# Fitting an antibody to a DUF1810 domain-containing protein

The surface this antibody Fv covers on its target, a DUF1810 domain-containing protein, is a patchwork of helices and loops. The helices present arginines, glutamines, a methionine and a tyrosine, while the loops add serines and more aromatic rings.

Target sequence: MDDPFDLERFVQAQAGAYDRALAELRAGEKRSHWMWFVFPQVAGLGSSTMAQRYAISGLSEARAYLAHPVLGPRLRACVDAILDIEGRSAHEVFGAPDDLKLRSSLTLFAQASDEPRFTAALARYFGGEEDPRTLARLRDA

Starting antibody: VH: QITLKESGPTLVKPTQTLTLTCTVSGFSLTSYNVHWIRQPPGKALEWLGVIYIDGKTKYNAAFMSRLTITKDNSKNQVVLTMNNMDPVDTATYYCARPGKYIGALAYWGQGTLVTVSS VL: DIQMTQSPSSLSASVGDRVTITCKASQDIMIFLAWYQQKPGKAPKLLIYDASNRHTGVPDRFSGSGYGTDFTFTISSLQPEDIATYFCQQDLSDAFTFGQGTKLEIK

Backbone model:
Amino acid sequence: MDDPFDLERFVQAQAGAYDRALAELRAGEKRSHWMWFVFPQVAGLGSSTMAQRYAISGLSEARAYLAHPVLGPRLRACVDAILDIEGRSAHEVFGAPDDLKLRSSLTLFAQASDEPRFTAALARYFGGEEDPRTLARLRDA
Amino acid sequence: QITLKESGPTLVKPTQTLTLTCTVSGFSLTSYNVHWIRQPPGKALEWLGVIYIDGKTKYNAAFMSRLTITKDNSKNQVVLTMNNMDPVDTATYYCARPGKYIGALAYWGQGTLVTVSS
Amino acid sequence: DIQMTQSPSSLSASVGDRVTITCKASQDIMIFLAWYQQKPGKAPKLLIYDASNRHTGVPDRFSGSGYGTDFTFTISSLQPEDIATYFCQQDLSDAFTFGQGTKLEIK
């Protein structure tokens, strides 16, 4: 069907990894390599092939991601899972630099949606501070 | 049409420095990373390094002490420099680019054979 | 480094045969594996990406499967023009690594 952003790339990457990613988040510690496609960032923040491949082009793609019948519910489940973690920082859950990728991703989706879970996660883990690099990229788009 | 083409010397003496240029067309070096890969005759492909869109690099640890990759975005050129060549470095050298949403190398140059001998 | 071990190193088969080549990664690479065809004197040609997706223009007889560490490449009905060396490659890391190749010959 029509997929103007090729969101299928995320569906394929997550097919074998999503259940593990959610389980790790519920256990309070990321242990495997899924950050790029489970908590995607806006384009221009990372240089690796994986970072470029799974970059979100702007707000239109982020909104399409949230509306996607598979990807939207999965992202919400992962954000709800990190909101349920007690007594651990983003650094303790994600490590470096994935903790900073989380801030960037939450900023992107907080800009794409009025849903309170994204701003709640920013408040919980980052004092409510959005990622200025992400805001700058979205303003330029 | 996307193309990459390697150019430079085909014969180098031991201890000399190899310089190869990859000239690209049909895409911008500000939009895609470019990789260098080599293949000794009859042997496996070996990744040498990558230059990223922002000009940062990553090198194979086995070669990083003698390898430099640079680029000039306005000239559409990526340059490989490899110091202290040895006969074991005899290989076909390729530059290559990933696909847009494909991490794999969808576009390759034709390759250039570099022979290192006295 | 993520090491890629490919088998067999050479293979001889008849036109029409089903051909299978395997590739094993030293650590979990999820789906991030590609297969290439290389004919003598030519650059590699991408056939399969993300373990199972055919690249544009690749015939249906070429397929791939696998997840994690164990991957399989299949030619369902070997054709004379399929004489080549076939390589797997991981692209989870930008420090790409390749299998040693499988030289395919026609009997």

Every structure and binding effect described here is predicted by computation, and none is measured. Residues are numbered sequentially along each chain, without an antibody numbering scheme. Those marked heavy or light belong to the antibody, and the rest to the target. Each candidate is compared with the parent sequence, the best design up to that point.

## Heavy Y52->T

What happens when a CDR-H2 tyrosine shrinks to threonine? The mutation is predicted to be tolerated, with no gain, so the parent sequence stays. The ring rests against S47 and S48, whereas threonine reaches only S47. The extra coverage of this loop seems to be worth little.

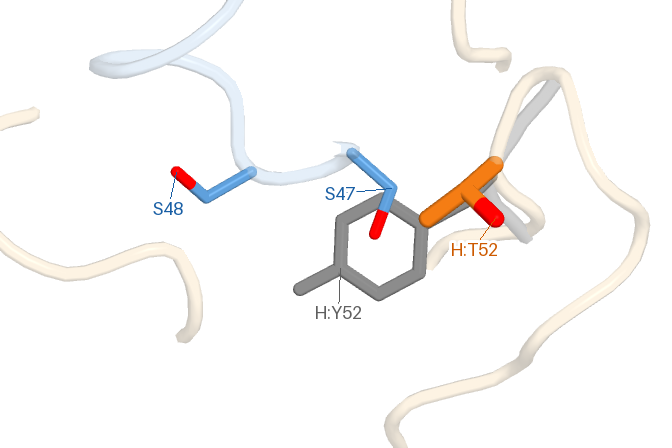
Heavy Y52->T beside S47 and S48, with the old side chain gray, the new one orange and target residues blue. Here and below, any dashes link polar atoms that lie close in one sampled model; the discussion ignores those that don't recur across predictions.

## Light D28->Y

Can tyrosine replace an aspartate in CDR-L1? This candidate scores far below the parent sequence and is dropped. Aspartate forms a salt bridge with R20, while the tyrosine variant cannot be placed reliably on the target. Lost charge pairing is a plausible cause, though added bulk may contribute.

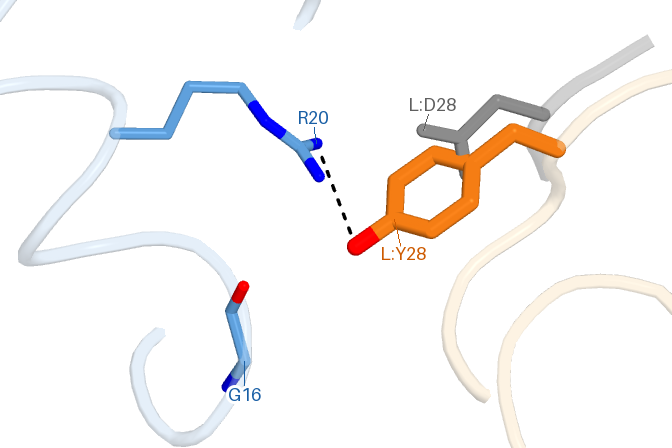
Light D28->Y with target G16 and R20.

## Heavy K100->P + light M30->I + light A95->E

What if CDR-H3, CDR-L1 and CDR-L3 change together? The combination is predicted to be severely damaging and is discarded. Beforehand, light M30 lies against H33 and the other two residues make no lasting target contact. Afterwards, the binding arrangement is uncertain. Proline restricts the backbone, isoleucine adds branching and glutamate adds charge, but their effects cannot be separated.

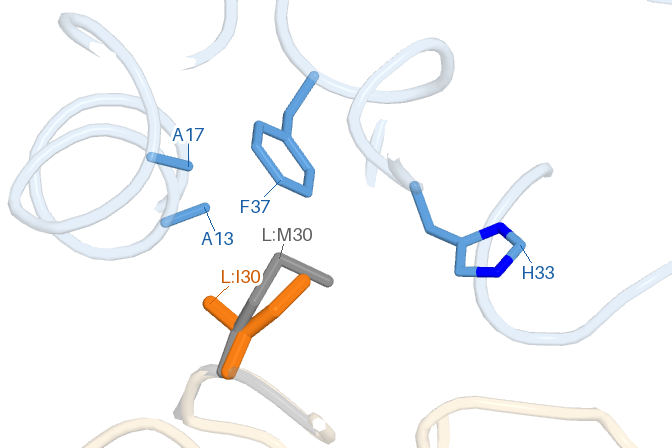
Light M30->I, overlaid on the parent sequence's pose, near A13, A17, H33 and F37.

## Heavy N33->T

Does threonine serve as well as asparagine in CDR-H1? It scores about level, and the parent sequence is retained. Asparagine hydrogen-bonds to Q52 and the backbone of S47, while threonine only grazes Q52. These bonds may offer little over the ones that water can supply.

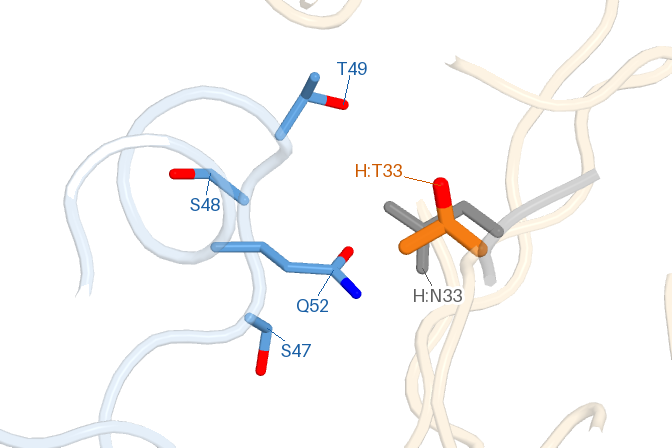
Heavy N33->T alongside target S47, S48, T49 and Q52.

## Light L92->I

Does moving a side-chain branch matter in CDR-L3? The mutation is expected neither to help nor to hurt, and leucine stays. Leucine leans on W36, whereas isoleucine gives that up and just brushes M50. The tryptophan contact therefore looks dispensable.

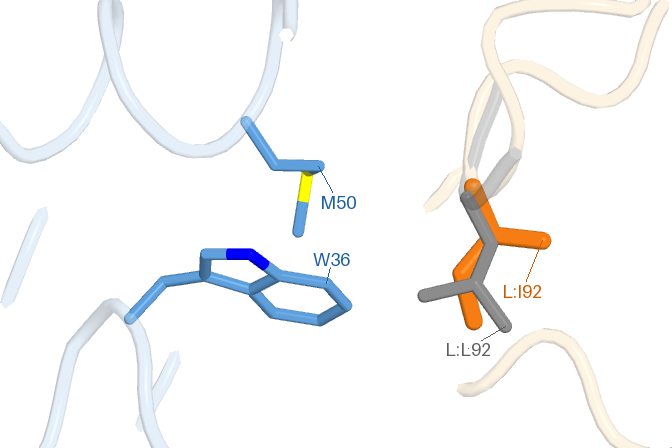
Light L92->I with target W36 and M50.

## Heavy T57->K

What does an added positive charge do in CDR-H2? The candidate scores much like the parent sequence and is not adopted. Neither threonine nor lysine makes sustained contact with the target, so the charge probably has no partner there.

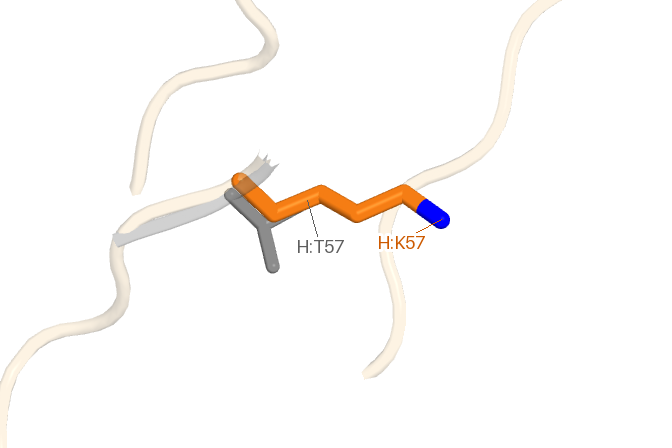
Heavy T57->K, with no target residue near enough to draw.

## Light D50->Q

How does CDR-L2 respond when an acid becomes a neutral amide? The exchange is predicted to be tolerated without benefit, leaving the parent sequence in place. A salt bridge with R53 gives way to a hydrogen bond with Y54. Heavy Y101 also trades packing against D6 for packing against R53, and light I31 settles against Q12. Gains and losses may roughly cancel.

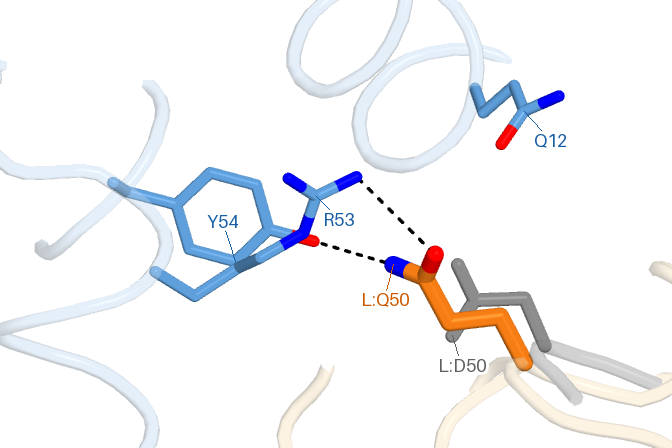
Light D50->Q among target Q12, R53 and Y54.

## Heavy G103->L

Is leucine preferable to glycine at this point in CDR-H3? It is expected to hurt, so glycine remains. Glycine only skims T49 and R53, while leucine presses against both and against M50. However, heavy N33 loses its bond to the S47 backbone, and heavy Y101 loses its packing against R9. The added bulk appears to gain local contact by disturbing the fit elsewhere.

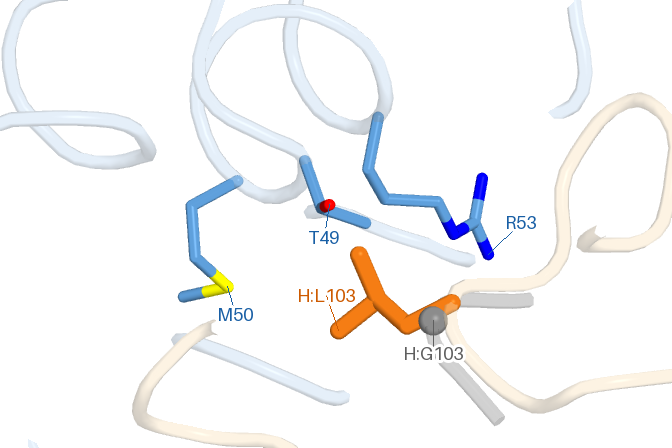
Heavy G103->L beside target T49, M50 and R53.

## Heavy Y101->F + light I31->V + light F32->N

What follows from trimming side chains in CDR-H3 and CDR-L1 at once? The candidate scores far below the parent sequence and is set aside. Before the change, heavy Y101 lies against D6 and R9 and bonds to R53 through its own backbone. Light I31 grazes Q12 and A13, and light F32 nestles among F37, M50 and Y54. No dependable complex emerges afterwards. Putting a small amide into that hydrophobic patch is a reasonable suspect, but this candidate does not isolate it.

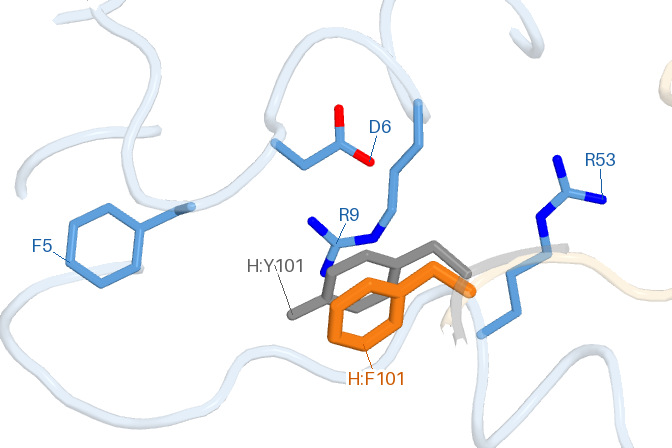
Heavy Y101->F, overlaid on the parent sequence's pose, with F5, D6, R9 and R53.

## Light F32->L

Can leucine, as the only mutation, stand in for that CDR-L1 phenylalanine? It is predicted to be highly damaging, and phenylalanine is kept. The ring fits against F37, M50 and Y54, but with leucine the antibody has no well-defined placement. Hydrophobicity alone seems insufficient, perhaps because these neighbours need a broad, flat aromatic face.

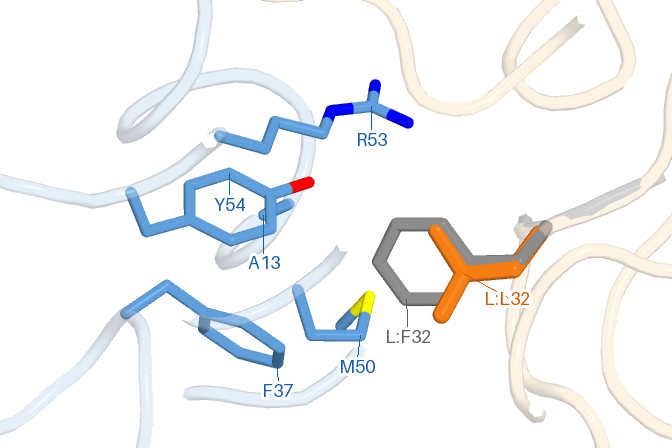
Light F32->L amid target A13, F37, M50, R53 and Y54.

## Light M30->Q

What if a CDR-L1 methionine becomes a polar residue of similar length? Glutamine is expected to help, and this candidate becomes the parent sequence. Methionine simply rests on H33, whereas glutamine hydrogen-bonds to its backbone. The likely advantage is an amide that can satisfy a main-chain polar group at about the same reach.

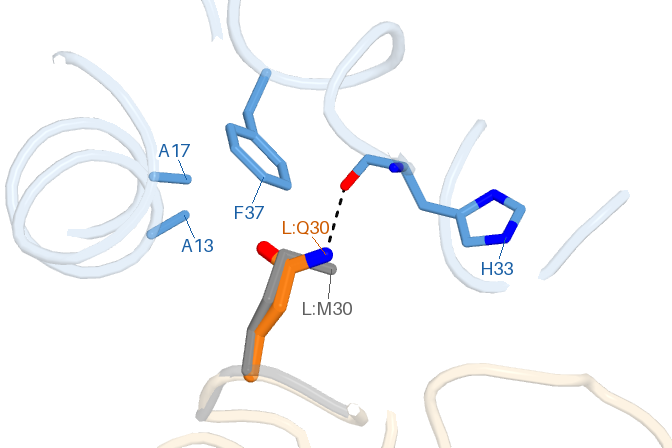
Light M30->Q near target A13, A17, H33 and F37.

## Light D50->R

How does a charge reversal fare in CDR-L2? It scores above the parent sequence and is carried forward. The aspartate's salt bridge with R53 disappears, and arginine instead lies along R9 and hydrogen-bonds to Q12. R53 gains bonds to the backbones of heavy I102 and light D91 while losing that to heavy Y101. Heavy Y101 also leaves D6, and light L92 leaves W36.

Charge alone would argue against arginine near R9 and R53. Together with the glutamine result, this suggests that a longer polar side chain can make up for the salt bridge by finding other partners.

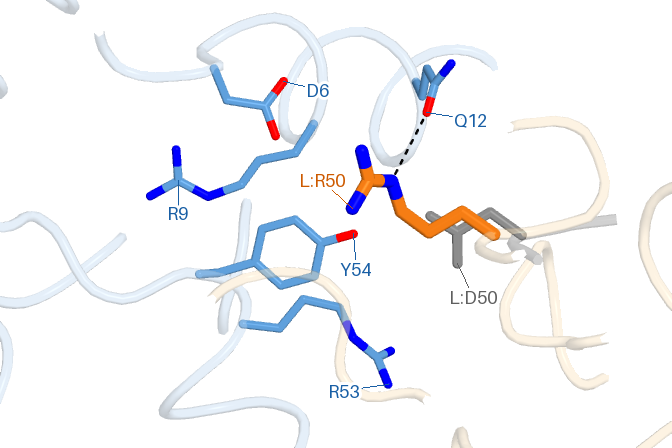
Light D50->R with target D6, R9, Q12, R53 and Y54.

## Light D91->N

Does it matter if a CDR-L3 aspartate keeps its shape but loses its charge? The mutation is expected to hurt greatly and is not kept. Both residues bond to R53 through their backbone, but the side-chain salt bridge to R53 becomes an ordinary hydrogen bond. Heavy N33 also loses its bond to the S47 backbone. The charge seems important here, possibly because light R50 no longer offers R53 an acid.

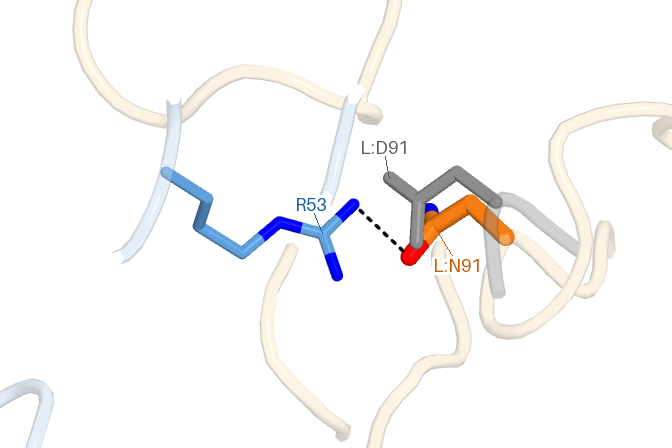
Light D91->N beside target R53.

## Heavy N33->S + heavy Y52->H + light D91->K

What about lysine at that position, joined by mutations in CDR-H1 and CDR-H2? This candidate scores far below the parent sequence, which stands. In the parent sequence, heavy N33 bonds to Q52 and the S47 backbone, heavy Y52 touches S47, and light D91 pairs with R53. The new contacts cannot be modelled with confidence. Repulsion between lysine and R53 would fit the preceding result, although the heavy-chain mutations may share the blame.

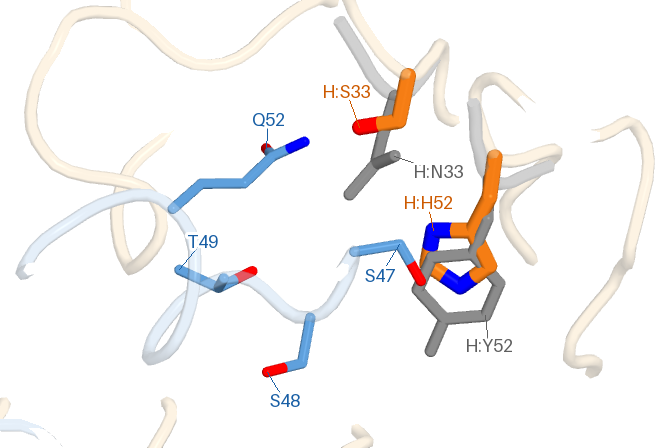
Heavy Y52->H + heavy N33->S, overlaid on the parent sequence's pose, with S47, S48, T49 and Q52.

## Light D94->Y

Would an aromatic ring suit another acidic position in CDR-L3? Tyrosine is predicted to be very damaging, so aspartate stays. The aspartate sits against S48 and T49, hydrogen-bonding to both the backbone and side chain of T49. The variant yields no trustworthy binding geometry. A compact hydrogen-bond acceptor probably fits this spot in a way that a large ring cannot.

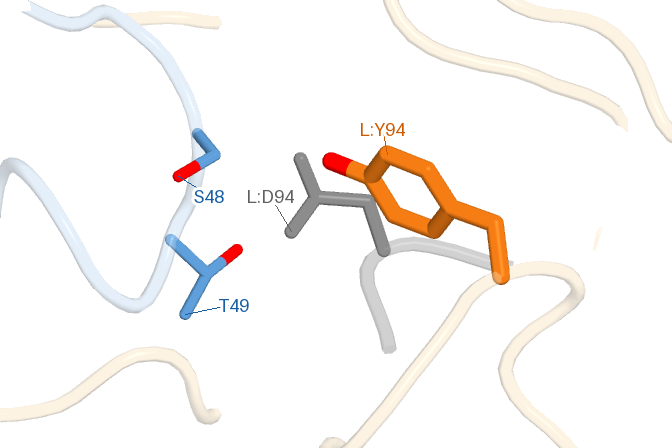
Light D94->Y, overlaid on the parent sequence's pose, next to S48 and T49.

## Heavy P98->V + heavy Y101->R + light R50->D

What happens when CDR-H3 gains valine and arginine while CDR-L2 returns to aspartate? The combination is predicted to be advantageous and becomes the parent sequence. Heavy V98 lightly touches T49, where proline has no stable contact. Heavy R101 keeps the tyrosine's packing against R9, despite their like charges, and adds a hydrogen bond to the F5 backbone and a salt bridge with E61. Its own backbone bonds to R53. Light D50 gives up the arginine's contacts with R9 and Q12 and pairs with R53 again.

Elsewhere, the heavy S31 backbone gains a bond to Q52, while heavy I102 loses its bond to R53. Packing of light I31 against A13 and of light F32 against R53 is also lost. Reaching E61 is an attractive explanation for the gain, but the credit belongs to the whole set.

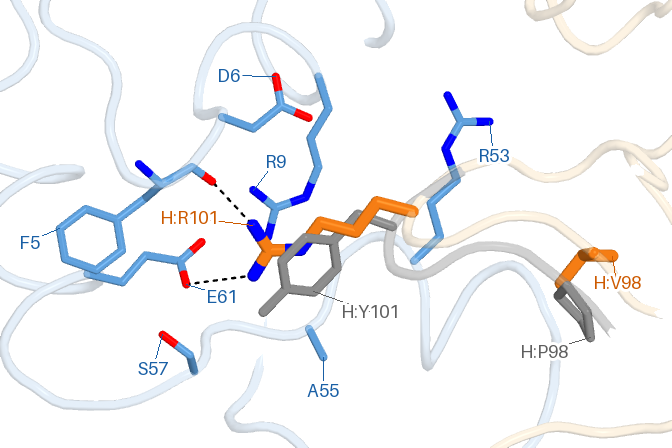
Heavy Y101->R + heavy P98->V with target residues including F5, R9, R53 and E61.

## Light F32->D

Could an acid take over from the CDR-L1 phenylalanine? It scores far below the parent sequence and is rejected. Aspartate forms a salt bridge with R53 but forfeits the packing against F37, M50 and Y54, and heavy I53 loses contact with S47. As with leucine, the missing ring is the likely problem, and a new charge pair does not compensate.

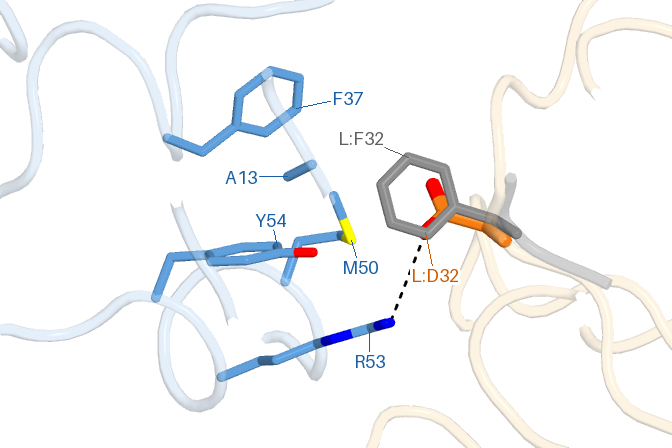
Light F32->D among target A13, F37, M50, R53 and Y54.

## The resulting design and what the target favors

The best design overall is: VH: QITLKESGPTLVKPTQTLTLTCTVSGFSLTSYNVHWIRQPPGKALEWLGVIYIDGKTKYNAAFMSRLTITKDNSKNQVVLTMNNMDPVDTATYYCARVGKRIGALAYWGQGTLVTVSS VL: DIQMTQSPSSLSASVGDRVTITCKASQDIQIFLAWYQQKPGKAPKLLIYDASNRHTGVPDRFSGSGYGTDFTFTISSLQPEDIATYFCQQDLSDAFTFGQGTKLEIK

It differs from the start by heavy P98->V + heavy Y101->R + light M30->Q. It scores far above the starting antibody, and its interface is predicted with confidence.

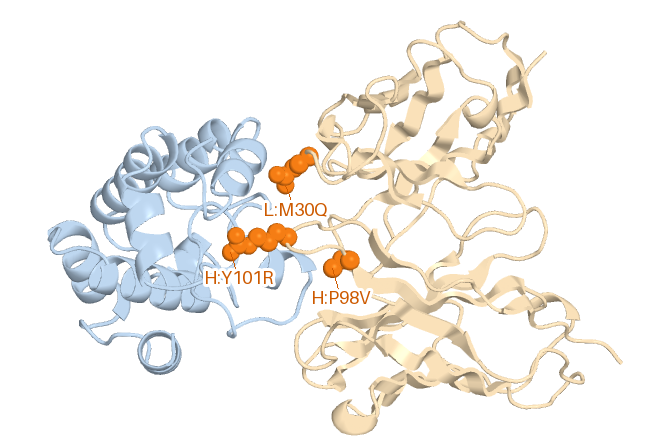
The whole final complex, with the target pale blue, the antibody pale orange and side chains that differ from the start as orange spheres.

The predictions favor an aromatic ring at light 32 against F37, M50 and Y54, with short acids at light 28 for R20 and light 94 for T49. They also favor an acid at light 91 for R53, at least when light 50 is arginine. At light 30 they prefer glutamine, which reaches the H33 backbone. Arginine at heavy 101, reaching F5 and E61, is favored in company with valine at heavy 98 and aspartate at light 50.

There is more predicted freedom at light 50, which accepts acidic, neutral and basic polar side chains, and at heavy 33, heavy 52, heavy 57 and light 92, where the single mutations tried change little. The predictions argue against leucine's bulk at heavy 103, against tyrosine in place of the acids at light 28 and light 94, and against giving up the ring at light 32, even in exchange for a salt bridge.